Designing a minibinder against UPF0250 protein CBB94_16490

This site posed a problem of mixed chemistry. Hydrophobic side chains on the target's strands and helices lay among lysines, arginines and acidic residues, with a polar loop alongside. A binder had to cover the nonpolar patches without leaving charged or hydrogen-bonding groups stranded. The target was UPF0250 protein CBB94_16490 from Gammaproteobacteria, or possibly one domain of it.

Target sequence: MRVNDGPKITFPCDYPIKVIGDGVVGLSDLVLNIASEYDDTLTADKLSERQSREGNYRSITIRFRATGEDQLALLFSALKKQDVIRMVL

Starting binder, a helical design of 77 residues: GEEEEEEEEFKNLVKQVIRMAELLEKKDYSEFEMFLEDVKSIIKGAVSGGMFTRQFFESLRELASMLGELLAKAESQ

The predicted pose of the binder on its target:
Amino acid sequence: MRVNDGPKITFPCDYPIKVIGDGVVGLSDLVLNIASEYDDTLTADKLSERQSREGNYRSITIRFRATGEDQLALLFSALKKQDVIRMVL
Amino acid sequence: GEEEEEEEEFKNLVKQVIRMAELLEKKDYSEFEMFLEDVKSIIKGAVSGGMFTRQFFESLRELASMLGELLAKAESQ
């Protein structure tokens, strides 16, 4: 698939990944542990977290070093397998 | 060609997701406000920056399905 309405993505790059999950303690740690298997430069300071007003959901943003489409597909699959993760963008 | 068809499908999907997010905002979903803001921000950034991967496209389809379910629930109450 290609989209031509702007610069084509060139790997490697910083790729912001958004993870939406349940508002449970440890969501950010879970995401870090999983994503670290696919990016050996990933550290906790590359993740940021927002919590919904009532605390039922959390949004994690990962400043991920993307090296290719296959790497991203594997990461997204691993994240989506987690019951507490509702969406990955 | 095939590339033009994929591009048109992507643009239509973007419009659909944005429209559904806007409709949900009007329904006063305070717990989902953060989520809806994030959705719009990510899509705008990806469109302007050209960061369209196969994974992003597939995730948009899943997002559209989820937003459709939320709208159906909102309309039932």

No binding was measured; every structure and outcome here came from computational prediction. Each step altered the reference, meaning the best design up to that point. Changes always refer to the binder.

Step 1. E3R, E31Q and D38A together ranked far worse and were dropped. In the reference, loop residue E31 hydrogen-bonded to target S52 and the backbone of target E54. D38, on helix 2, formed salt bridges with target K18 and R50 and a hydrogen bond with target S59, while E3 only grazed the target. Losing these carboxylates may have been costly, but the variant had no reliable pose from which to assign blame.

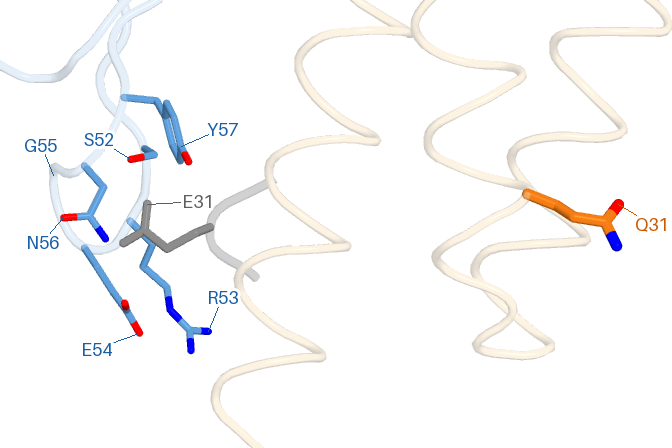
E31Q, overlaid on the earlier pose near target S52 to Y57, with the old side chain gray, the new one orange and target residues blue. Here and below, any dashes link polar atoms that lie close in one sampled model; the discussion ignores those that don't recur across predictions.

Step 2. E7P, E31D and E62A were predicted to be neutral, so the reference stayed. The shorter D31 kept the bond to target S52 and added bonds to target N56 and the loop backbone. A62, on helix 3, gave up the salt bridge to target K80, and position 7 had no lasting contact either way. Gain and loss may have cancelled, or neither mattered much.

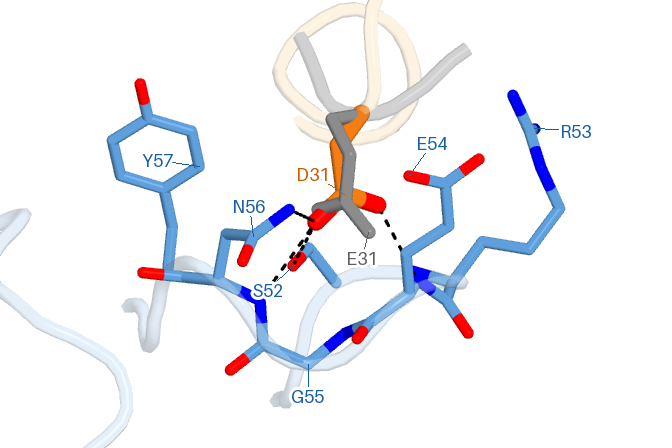
E31D beside target residues S52 to Y57.

Step 3. F35I with E62D came out behind in the prediction and was discarded. F35, on helix 2, had rested against target I20, and E62 had paired with target K80. A branched isoleucine might fit poorly, and aspartate has less reach, although alanine at 62 had been tolerated. With no dependable pose, the cause remained open.

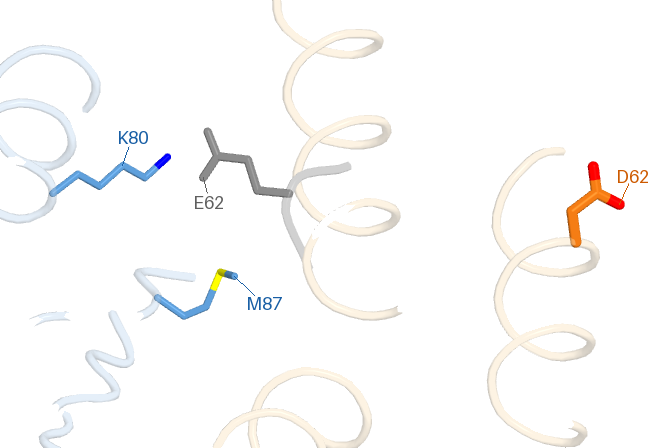
E62D, overlaid on the earlier pose, with target K80 and M87.

Step 4. E7R and M51R ranked better and became part of the reference. In the loop after helix 2, R51 lay against target Y15 and P16 as methionine had, though no longer against I9. Arginine's long aliphatic stem can stand in for a hydrophobic side chain. R7 merely brushed target G6, so the contacts did not explain the gain.

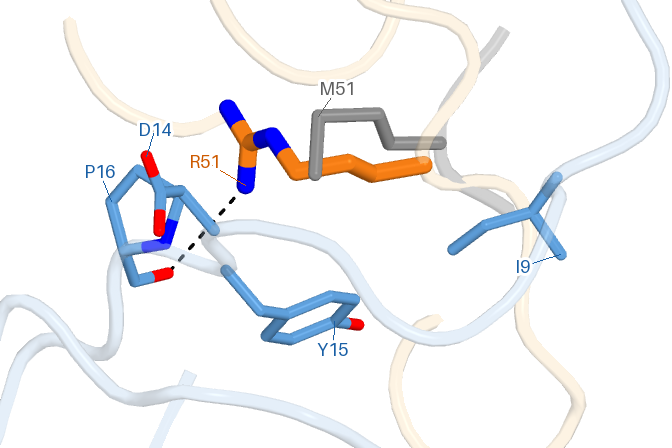
M51R with target I9, D14, Y15 and P16.

Step 5. E31K, I42W and R54A were predicted to be strongly deleterious and were not kept. E31K reversed the charge of a hydrogen-bond acceptor at the target's loop. I42W put a large ring where isoleucine had fitted against target P16, K18 and L89, and R54A trimmed a side chain lying on target E69. Any of these could have done harm, and no convincing complex emerged to distinguish them.

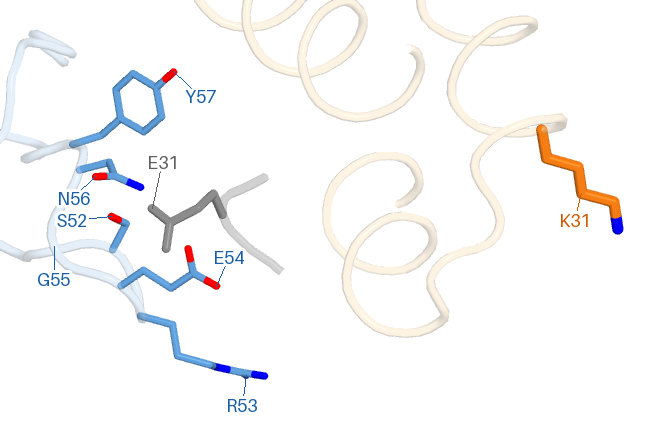
E31K, overlaid on the earlier pose, near target S52 to Y57.

Step 6. Q55A alone came out ahead in the prediction and was carried forward. On helix 3, glutamine had touched target F76; alanine touched both F76 and L72, and binder S59 gained a hydrogen bond to target K80. A small, helix-favoring methyl group probably suited this hydrophobic patch better than a polar amide.

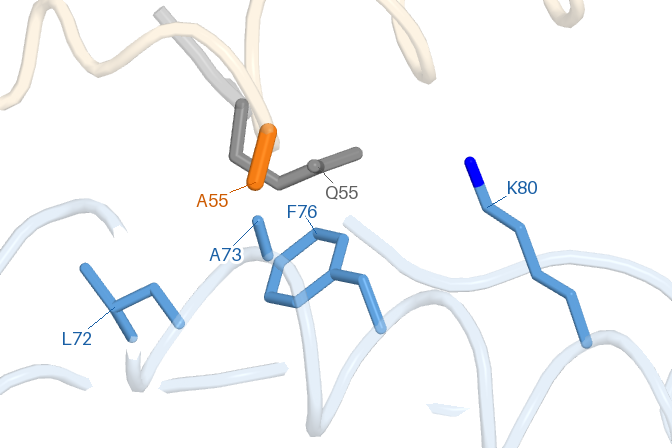
Q55A with target L72, A73, F76 and K80.

Step 7. S30P and F35P left the ranking about level and were set aside. Position 30 had no steady contact before or after. P35 still met target I20, suggesting that an aromatic ring was unnecessary; proline is also often tolerated near the start of a helix. Nearby, binder E33 gained contacts with target E54 and N56, while binder F32 lost target Y57.

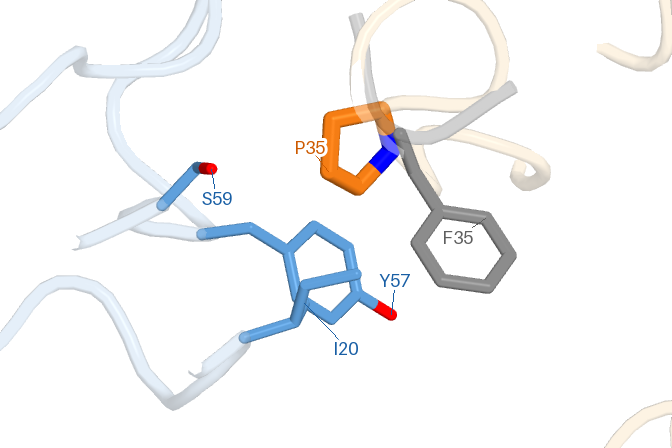
F35P with target I20, Y57 and S59.

Step 8. E8R made no appreciable difference to the prediction and was not adopted. Neither side chain at this helix 1 position engaged the target consistently, which presumably explained why reversing its charge did so little.

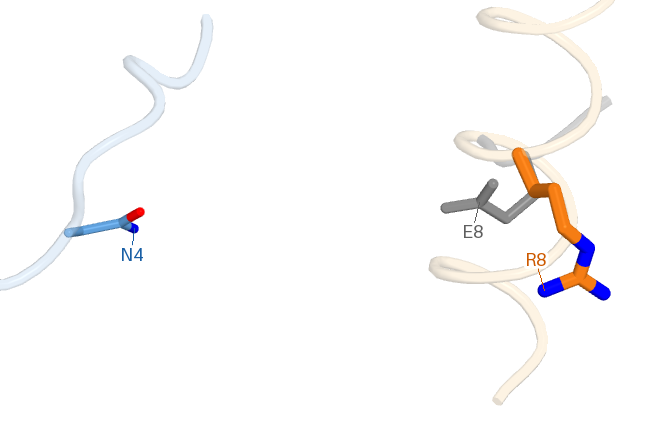
E8R with target N4.

Step 9. S30P with E31D ranked about the same, leaving the reference in place. P30 again stayed clear of the target. In this reference, E31 merely sat near the like charge of target E54, whereas D31 hydrogen-bonded to target S52, N56 and the loop backbone. The richer network brought no evident benefit, a caution against judging by contacts alone.

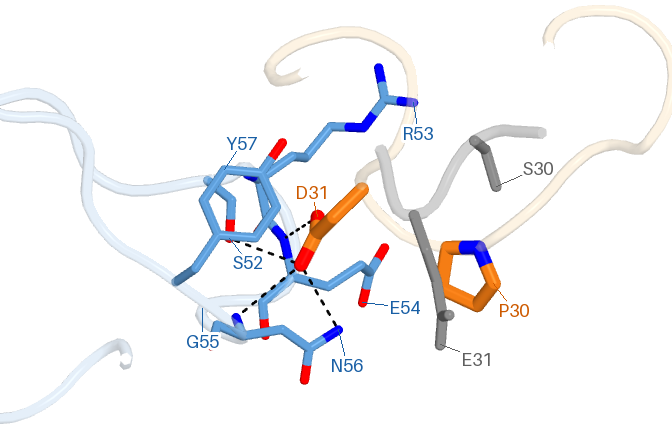
E31D and S30P with target S52 to Y57.

Step 10. F32V and T53I were predicted to be deleterious and were rejected. Valine lost the contact that F32, on helix 2, had made with target Y57. In the loop before helix 3, I53 added contact with target I9 but lacked the hydroxyl that had bonded to target Y15. The backbone bond from binder R54 to target E69 also vanished. Either the lost aromatic contact or the lost hydrogen bonds could have been responsible.

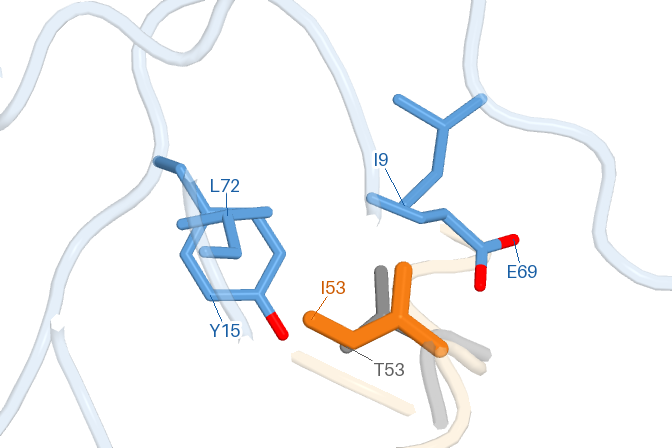
T53I with target I9, Y15, E69 and L72.

Step 11. E6R, F35P and I42Q were predicted to be beneficial, and all entered the reference. Q42 still lay against target K18 and L89, and now hydrogen-bonded to the backbone of target P16 and L89, which isoleucine's side chain could not do. P35 touched target Y57 as well as I20, while R6 found no steady partner. Satisfying those backbone groups was a plausible source of the gain, though Q42 was not tested alone.

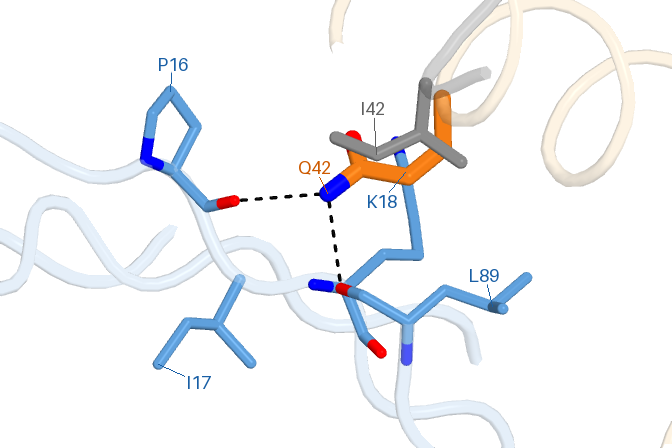
I42Q with target P16, I17, K18 and L89.

Step 12. With E31D, F57V and A74L, the design ranked better and replaced the reference. E31 had by now lost steady contact, and D31 bonded to target S52, N56 and the backbone from R53 to N56. Binder R6 also gained a salt bridge to target E69. Positions 57 and 74, on helix 3, remained off the interface. Since E31D had appeared in neutral steps earlier, either its value depended on context or the helix 3 changes helped indirectly.

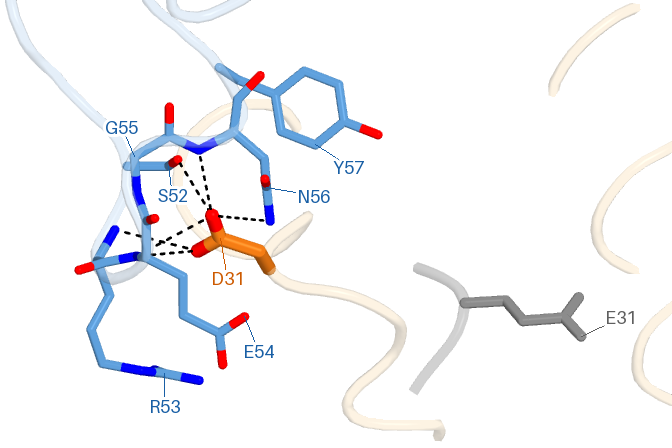
E31D with target S52 to Y57, the old binder overlaid on the new pose.

Step 13. D38S, Q42M and G49A had a neutral predicted effect and were not retained. S38 still touched target K18 but lost the salt bridges and the bond to target S59. M42 traded backbone hydrogen bonds for wider packing across target P16, I17, K18 and L89, and A49 only skimmed target P7 to I9. Packing may have compensated for the polar losses; in this setting, neither D38 nor Q42 was indispensable.

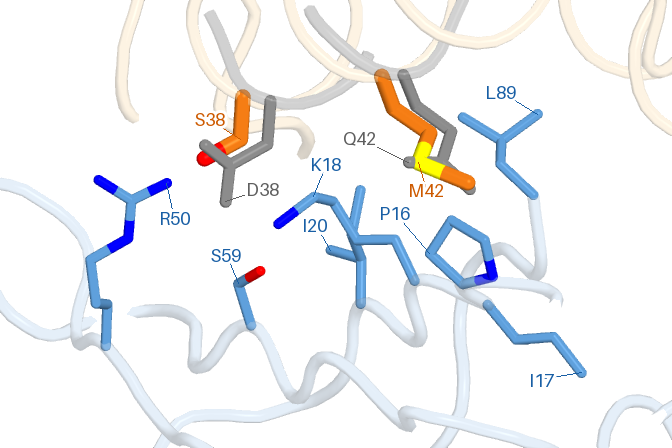
Q42M and D38S with target P16, I17, K18, I20, R50, S59 and L89.

Step 14. P35Q, F56W and E62Q fell far behind in the prediction and were abandoned. P35Q put a polar amide where proline had met target I20 and Y57. F56W enlarged a helix 3 ring resting on target L89, and E62Q removed the charge paired with target K80. Crowding or a polarity mismatch seemed possible, but the pose was too uncertain to tell.

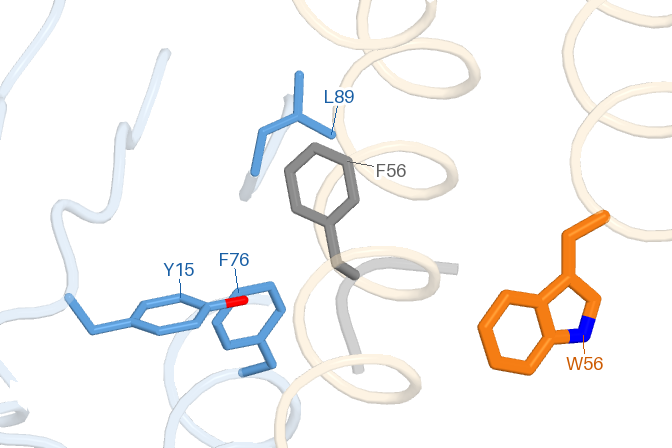
F56W, overlaid on the earlier pose, with target Y15, F76 and L89.

Step 15. V39I and G49A ranked better and were kept. On helix 2, valine had reached target L89; isoleucine, one carbon larger, reached I20 as well, probably filling spare room. A49 made only glancing contact, but neighboring binder G50 gained a backbone hydrogen bond to target I9. Binder E3 and R7 also engaged target K8 and P7, respectively. Either change could have contributed.

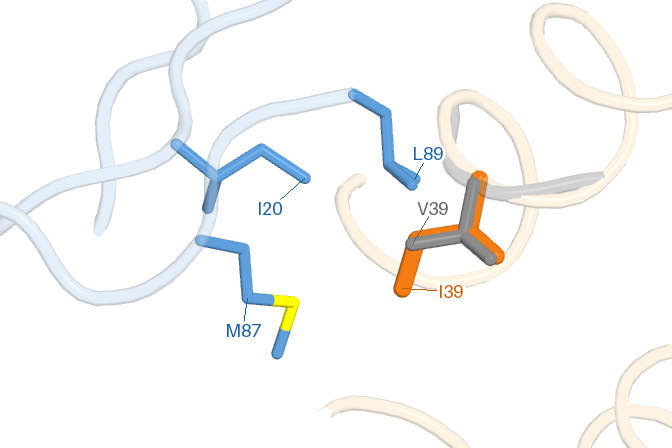
V39I with target I20, M87 and L89.

Step 16. S48A was predicted to be neutral, and the reference stood. Both side chains, near the end of helix 2, only grazed target P7, so the hydroxyl apparently added little.

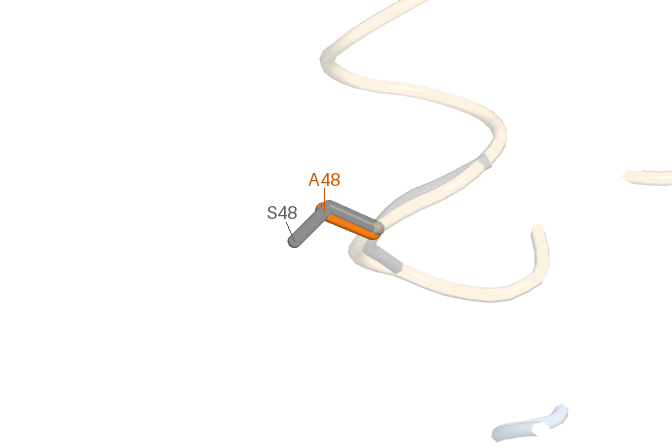
S48A, with no target residue close enough to draw.

The best design came from step 15 and ranked far better than the start, with a confidently predicted interface. It carried E6R, E7R, E31D, F35P, V39I, I42Q, G49A, M51R, Q55A, F57V and A74L.

Final sequence: GEEEERREEFKNLVKQVIRMAELLEKKDYSDFEMPLEDIKSQIKGAVSAGRFTRAFVESLRELASMLGELLAKLESQ

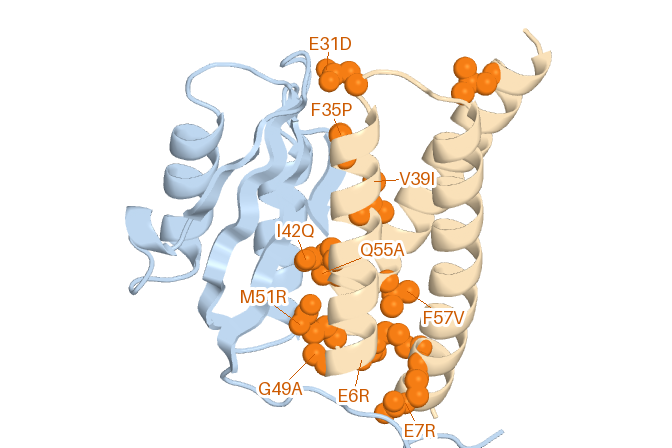
The final complex, with the target pale blue, the binder pale orange and side chains that differ from the start as orange spheres.

The predictions favored closely fitting nonpolar side chains on the target's hydrophobic patches. Binder P35 and I39 covered target I20; binder I39, F56, L63 and M66 covered the surface formed by target M87 and L89; and binder F32 met target Y57. The clearest evidence was for alanine at 55, against target L72 and F76, the only improvement isolated by a single change.

Around these patches, the favored design placed polar groups beside specific partners: aspartate at 31 for the target's S52 to N56 loop, glutamine at 42 for the backbone of target P16 and L89, and threonine at 53 for target Y15. Acids at 37, 38 and 62 paired with target R50, K18 and K80, although those at 38 and 62 could be lost in neutral combinations.

The predictions disfavored variants with tryptophan at 42 or 56, glutamine or lysine at 31, isoleucine or glutamine at 35, or valine at 32 with isoleucine at 53. Each came with other changes, so these were patterns to avoid with no single culprit established.